The target is cytochrome cd1 nitrite reductase from a Campylobacterota bacterium, possibly just one domain of it: MNVGMAVIWDSNWDVVAKVRTAGGGLFIGTSEHTPFIWSDCVLGGPANWNKMYLINKQTLETDRIITVGTKRGTVTDPVTHKVLYSWKVPTVKDKNGKVVIPRILHAEPANHGHWTMISEWNAGRIGIYEAKTGKFVKYIKGLTTPTFTYSIEHRQSIPGA

The starting binder is a 90-residue miniprotein: QEYRSISFFGDVDDVDDFDDDEKKLFNMSTKQTLSMIREMMKKNLSEENKEVILEILEAMLKALEEGMKDDDESDELIKEIKELLDELER

The two are predicted to dock like this:
């Protein structure tokens, strides 16, 4: 069982929160147009790697969780368990005909920060979400796994790193 | 108010099942984390910050040593992590 922790640092590099998640994550994304810190669970195994935690910047607590199911995606309130938004997810099958549980990761800002892109590593697509709400907008399909490419470009654009 | 956060603090038992692409992703995330930790270490660190950095470094080291054997890039990251641990002990 994988247990995850998002460690949140302020602009002075002081730890201001430790937020438990359902599984170990590799990437965190945010922007000026989102009220959230977006933390993946890509190391959480098939039970949890389809989840993105949206941590409220003001409360430093998990506000909502995006879950990309095999047929349906949801954004849920983790306290009440109410579904805030849902959408239809195109089912993807692997080479052996088994249904793929989307493995999501690497939330990155797009469209001047008004969108958050979430890669679906094993499903060959990127999900676009509203940065303000986590509400699904659309898929970009027909992609090879772009995460490695994005990370190389991001690394090259960081000054003095 | 901008936050800088890292979410690599958990059970990593699945690392030995990673294929080559997963290993590259893990190593890339590790490099990004180490770059952030170096920036943090340039400042006066609170005791709480040091404890969190130690927890992160020890978890990454365990994952690399147990799950990423025979990977040249991981060997370099292991050396870097050990160097940072030594610096924190100063």
């Amino acid at each position: 069982m994988n247990v995850g922790m998002a460690v949140i640092w302020d602009s002075n590099w002081d730890v201001v929160a430790k937020v438990r998640t359902a599984g170990g994550g590799l990437f965190i994304g945010t922007s000026e147009h989102t009220p959230f810190i977006w933390s993946d669970c890509v190391l959480g195994g098939p039970a949890n790697w389809n989840k993105m935690y949206l941590i409220n910047k003001q409360t430093l607590e998990t506000d909502r969780i995006i879950t990309v199911g095999t047929k349906r995606g949801t954004v849920t309130d983790p306290v009440t368990h109410k579904v805030l938004y849902s959408w239809k997810v195109p089912t993807v099958k692997d080479k052996n005909g088994k249904v793929v549980i989307p493995r999501i990761l690497h939330a990155e800002p797009a469209n001047h920060g008004h969108w958050t892109m979430i890669s679906e590593w094993n499903a060959g697509r990127i999900g676009i979400y509203e940065a303000k709400t986590g509400k699904f907008v659309k898929y970009i399909k027909g992609l090879t796994t772009p995460t490695f490419t994005y990370s190389i470009e991001h690394r090259q654009s960081i000054p003095g790193a | 108010q901008e936050y800088r956060s890292i979410s690599f603090f958990g059970d990593v038992d699945d690392v030995d099942d990673f294929d080559d692409d997963e290993k590259k992703l893990f190593n890339m995330s590790t490099k990004q984390t180490l770059s952030m930790i170096r920036e943090m270490m340039k400042k006066n660190l609170s005791e709480e910050n040091k404890e969190v950095i130690l927890e992160i470094l020890e978890a990454m080291l365990k994952a690399l040593e147990e799950g990423m054997k025979d990977d040249d890039e991981s060997d370099e990251l292991i050396k870097e992590i050990k160097e940072l641990l030594d610096e924190l002990e100063r």

The site takes in the target's strand residues Val3 through Trp9, with Val16, Lys18, Arg20, Ile37, Ser39 and Asp40. Its loops include Asp10 through Val15 and Gly24 through Ile28, along with residues such as Leu43, Arg103 and Trp121. Nothing here was measured: all structures and binding effects are computational predictions. Each design makes one or two swaps in the best binder so far, the incumbent, and is compared with it. The first incumbent is the starting binder, which has no reliably predicted placement on the target.

Asn49Ile, in the binder's second helix, ranks worse and is dropped. It trades a polar amide for a branched hydrocarbon, but neither version docks convincingly, so contacts cannot tell us why.

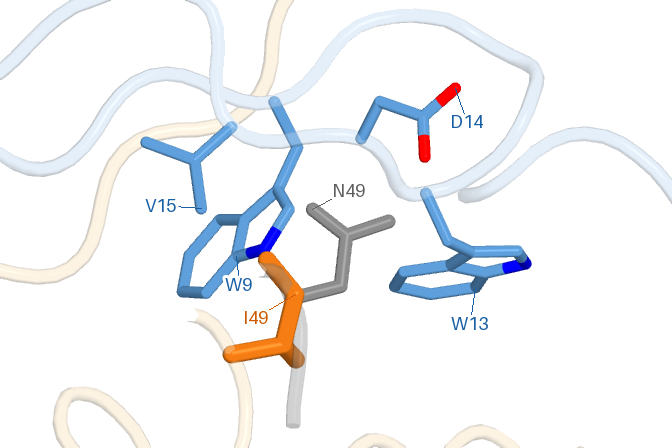
Asn49Ile is shown with the old side chain in gray, the new one in orange, and target residues Trp9, Trp13, Asp14 and Val15 in blue. Only one of the repeated predictions is pictured each time, with dashes for its possible hydrogen bonds; a bond that most other predictions lack is treated as absent in the text.

Met40Leu, in the first helix, is predicted to be harmless but brings no gain. One hydrophobic side chain replaces another, the placement remains uncertain, and the incumbent stays.

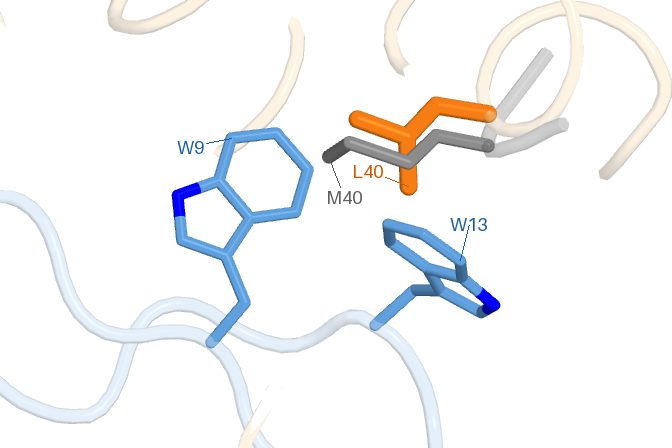
Met40Leu is shown with the target's Trp9 and Trp13.

With Gly10Ala, in the binder's strand, the design ranks far higher and becomes the incumbent. The binder now has a definite placement, in which Ala10 forms a backbone hydrogen bond with the target's Val3 and rests against its Val3, Gly4 and Met5. Glycine could make the same bond, so the likely benefit is that alanine restricts a flexible backbone while adding a little nonpolar surface. That would help the binder's strand pair with the target's.

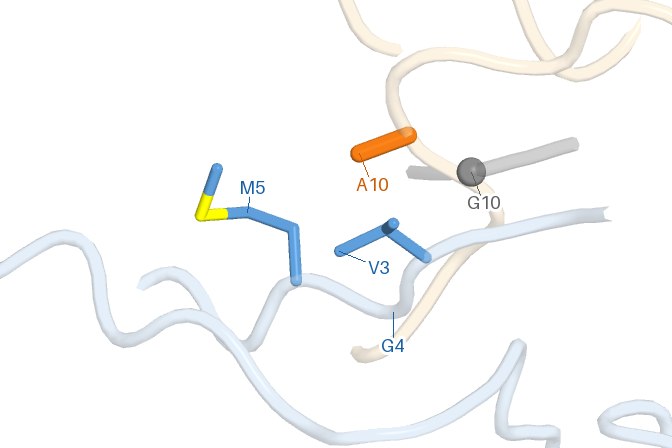
Gly10Ala is shown with the target's Val3, Gly4 and Met5.

Phe8Tyr, in the same strand, ranks about level and is not kept. Both aromatic residues pair through the backbone with the target's Met5 and lie against it. Tyrosine gives up contact with the target's Val7, and the binder's Arg4 loses a hydrogen bond to the backbone of target Ser11, at no evident net cost.

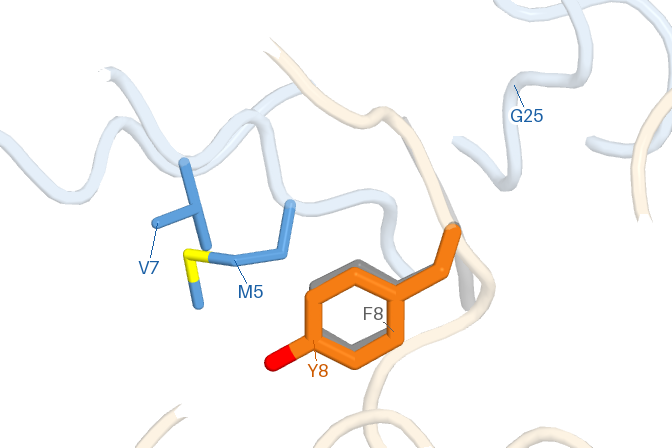
Phe8Tyr is shown with the target's Met5, Val7 and Gly25.

The design combining Phe8Arg with Val12Ala, in the loop after the strand, ranks far lower and is discarded. The binder no longer docks reliably. Its Phe8 had covered the target's Met5 and Val7, whereas its Val12 had no lasting contact. Placing a charge against those nonpolar residues is the natural suspect, but the two swaps cannot be separated.

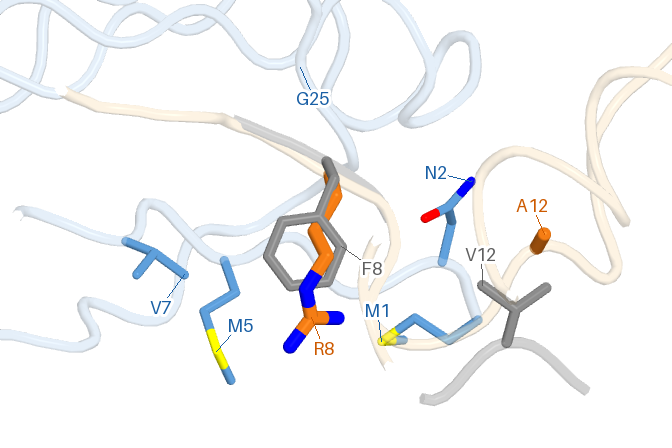
Phe8Arg and Val12Ala are shown with the target's Met1, Asn2, Met5, Val7 and Gly25.

Phe8Ile alone is predicted to be very harmful, and Phe8 stays. Again the placement becomes uncertain. Isoleucine is hydrophobic and well suited to strands, so those properties appear insufficient here. Taken together, the variants suggest that a broad aromatic ring is what fits beside the target's Met5.

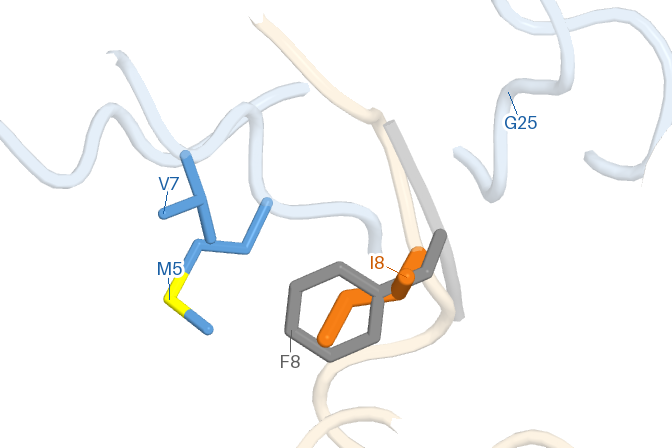
Phe8Ile is shown with the target's Met5, Val7 and Gly25.

Pairing Val12Leu with Ile56Val, in the second helix, gives a design that ranks far worse and is set aside. Leu12 reaches the target's Asn2, but the shorter Val56 loses isoleucine's contact with target Trp9. The binder's Asn49 gains a hydrogen bond to the backbone of target Val15, while the binder's strand loses its hydrogen bond to target Ser39 and some packing on target Asn2 and Met5. Uncovering the tryptophan may be costly, though either swap could be responsible.

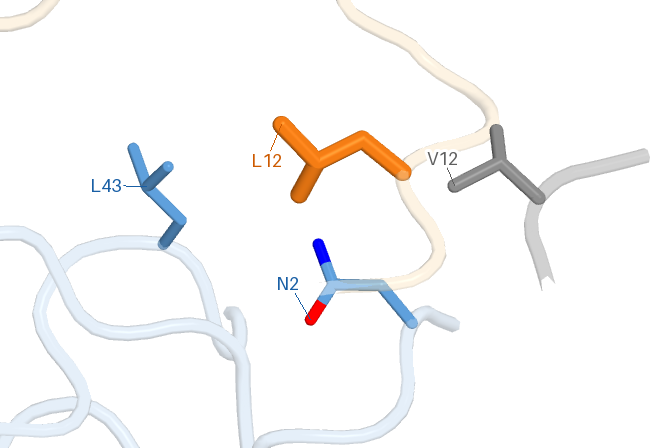
Val12Leu is shown with the target's Asn2 and Leu43, with the old binder superimposed on the new pose.

Phe9Leu, in the strand, together with Asn49Ser ranks better, and both swaps pass into the new incumbent. Leu9 still touches the target's Asn2 and Gly24, but no longer its Leu43. Ser49 keeps asparagine's hydrogen bond to the backbone of target Trp13 and, in this model, lacks the one to target Trp9. The binder's Arg4, Ser5 and Ser7 also shed contacts. These losses do not explain the improvement. Smaller side chains may seat more easily, but neither swap can take the credit alone.

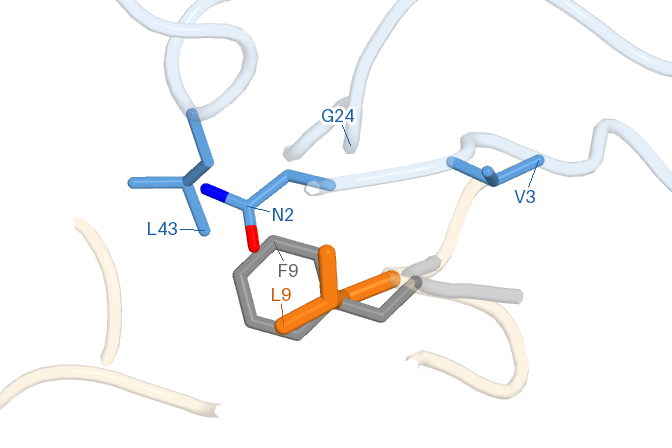
Phe9Leu is shown with the target's Asn2, Val3, Gly24 and Leu43.

Glu2Lys, in the binder's opening loop, leaves the ranking essentially unchanged and is not adopted. Glu2 had a backbone hydrogen bond with the target's Ser11, whereas Lys2 only grazes target Trp9, Asp10 and Ser11. Neither that bond nor the sign of the charge seems decisive.

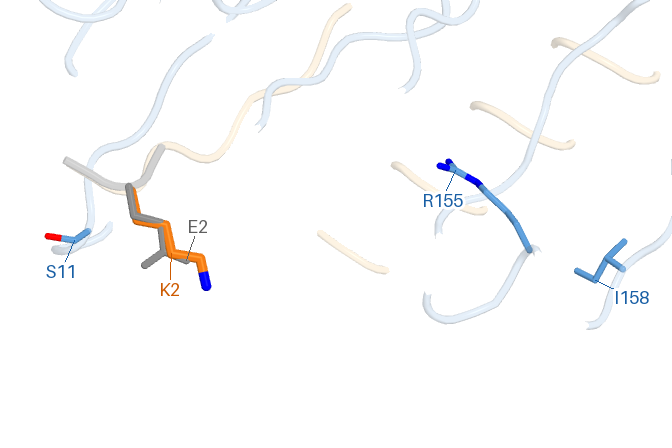
Glu2Lys is shown with the target's Ser11, Arg155 and Ile158.

The design carrying Arg4Val, in the strand, ranks far lower, so arginine remains. Like arginine, valine pairs through the backbone with the target's Trp9 and touches its Trp13. The losses lie elsewhere: the binder's Glu2 and Ser7 lose hydrogen bonds to target Ser11 and Ser39, respectively, and the binder's Met28 leaves target Phe27. Arginine's long, charged side chain may lie along the tryptophan ring in a way that steadies the whole binder, but the local contacts do not establish this.

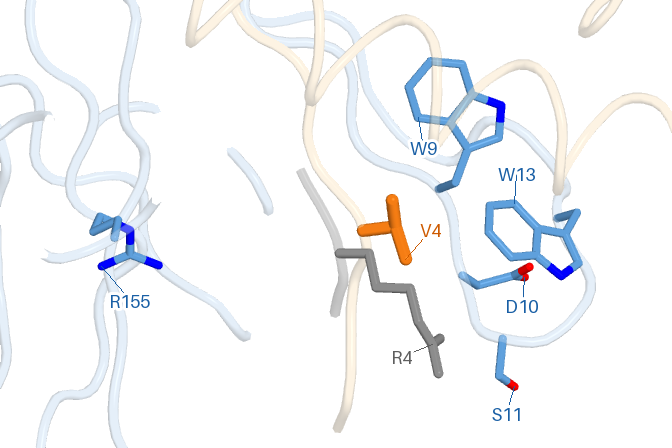
Arg4Val is shown with the target's Trp9, Asp10, Ser11, Trp13 and Arg155.

Glu2Leu with Ser5Tyr, in the strand, is predicted to be harmful, and the incumbent holds. Leu2 loses the backbone bond to the target's Ser11. Tyr5 extends serine's contact with target Ile28 to target Ile8, Thr30 and Ile37, and the binder's Arg4 gains packing on target Trp9. However, the binder's Tyr3 loses its contacts with target Val16 and Ile37 and its hydrogen bond to the backbone of target Lys57. The new ring may crowd out Tyr3, although Leu2 could also contribute.

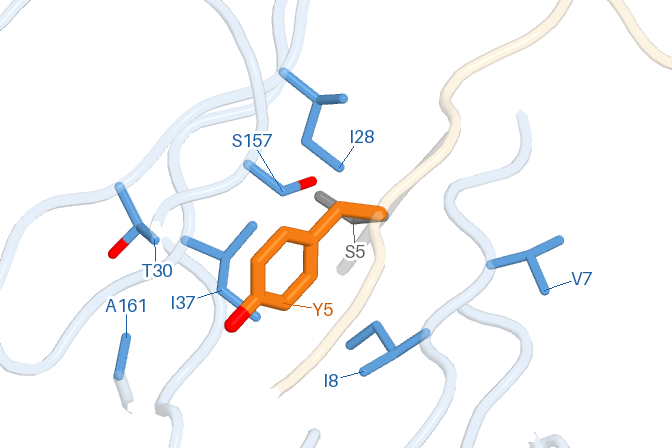
Ser5Tyr is shown with target residues including Ile8, Ile28, Thr30 and Ile37.

Gln1Leu, at the binder's very tip, ranks lower and is not carried forward. Neither residue holds a steady contact with the target. The binder's Ser5 gains contact with target Ile8, while its Glu2 loses the backbone bond to target Ser11. Since Glu2Lys loses that bond without penalty, the contacts leave this result unexplained.

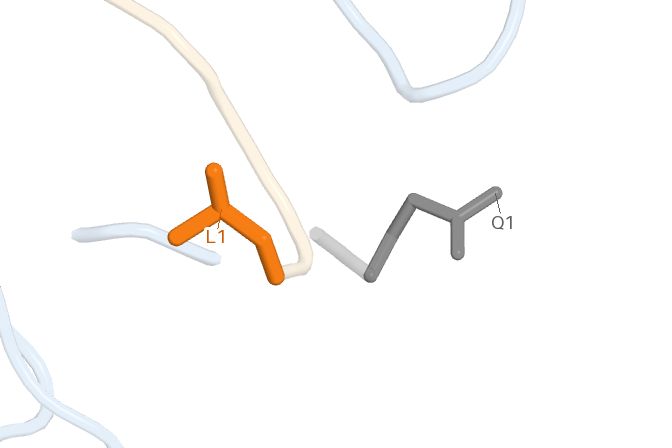
Gln1Leu is shown with the old binder superimposed on the new pose and no target residue near enough to draw.

When Ser7Gly, in the strand, accompanies Glu22Asp, in the first helix, the design ranks worse and is rejected. Serine had touched the target's Ile28 and hydrogen-bonded to its Ser39, but glycine merely brushes the surface. Asp22 preserves the salt bridge to target Arg103, while its packing shifts from that residue to target Leu43. The binder's Leu25 leaves target Phe27 and Leu105 for Arg103, and its Phe8 and Phe18 gain contacts. A looser strand lacking its hydroxyl is a plausible cause, as is a helix shifted by the shorter acid.

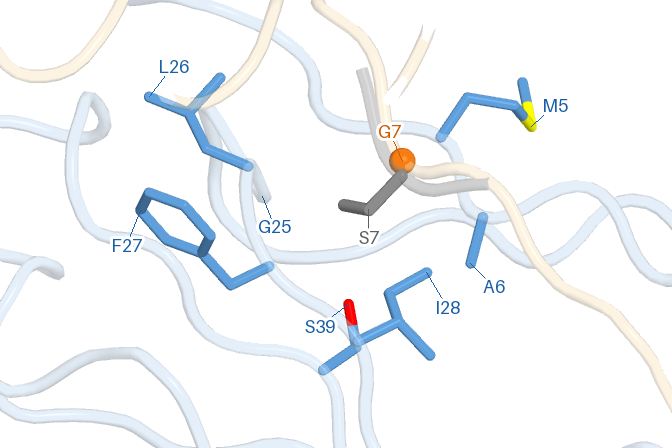
Ser7Gly is shown with target residues including Gly25, Leu26, Ile28 and Ser39.

Ser7Thr is predicted to be helpful, and this design takes over as the incumbent. Threonine retains the hydrogen bond to the target's Ser39 and the contact with its Ile28, and also fits against its Gly25, Leu26 and Phe27. The extra methyl group probably fills space beside this loop while the hydroxyl keeps its partner. Threonine's preference for strands may help too.

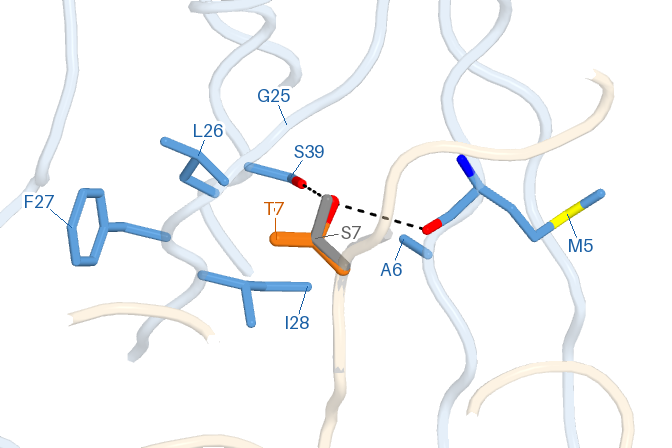
Ser7Thr is shown with target residues including Gly25 through Ile28 and Ser39.

Phe8Tyr, tried on this incumbent, again ranks about the same and is not kept. The backbone bond and packing with the target's Met5 persist. The binder's Leu25 gains contact with target Ile152, while its Ser49 loses a hydrogen bond to target Trp9 that is present in the incumbent. Either aromatic ring appears to serve.

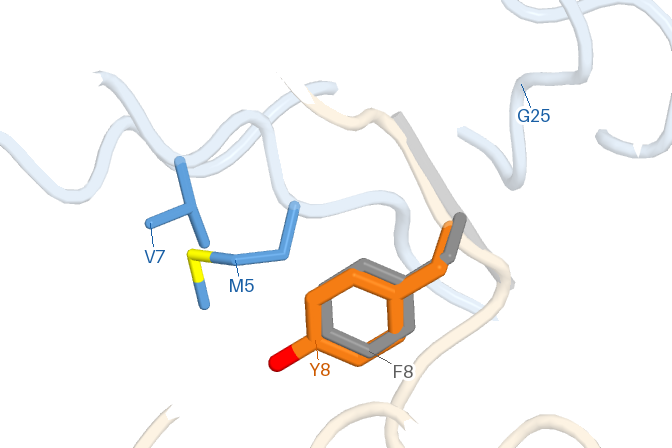
Phe8Tyr is shown with the target's Met5, Val7 and Gly25.

The best design overall carries Ser7Thr, Phe9Leu, Gly10Ala and Asn49Ser, ranks far higher than the start, and has a confidently predicted interface: QEYRSITFLADVDDVDDFDDDEKKLFNMSTKQTLSMIREMMKKNLSEESKEVILEILEAMLKALEEGMKDDDESDELIKEIKELLDELER

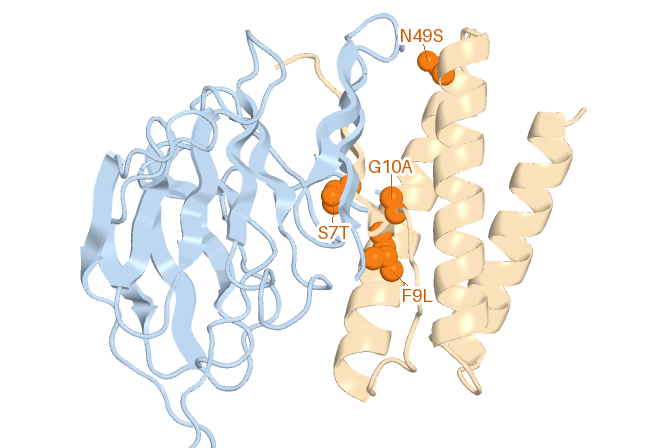
The whole final complex is shown with the target in pale blue, the binder in pale orange, and side chains that differ from the start as orange spheres.

For this target, the predictions favor a binder built around strand pairing, with binder positions 4, 6, 8 and 10 hydrogen-bonding through the backbone to target Trp9, Val7, Met5 and Val3, respectively. Along the binder's strand, they prefer arginine to valine at 4, threonine at 7, an aromatic ring at 8 and alanine over glycine at 10. Leucine at 9 and serine at 49 are favored as a pair.

Around that strand, the modelled interface uses the binder's Tyr3 against target Ile8, Val16 and Ile37, and its hydrophobic Leu25, Phe26 and Met28 against the target's Leu26 and Phe27 loop. The binder's Met40, Leu45, Val52 and Ile56 cover target Trp9 and Trp13. Acids at binder positions 11, 22 and 55 meet target Arg20, Arg103 and Lys18, respectively. Most of these supporting contacts were never tested singly.

The predictions argue against isoleucine at binder position 8 and leucine at 1, and against isoleucine at 49 in the starting binder. More tentatively, because these swaps came in pairs, they discourage a bulky ring at 5, glycine at 7, arginine at 8 and a shorter side chain at 56.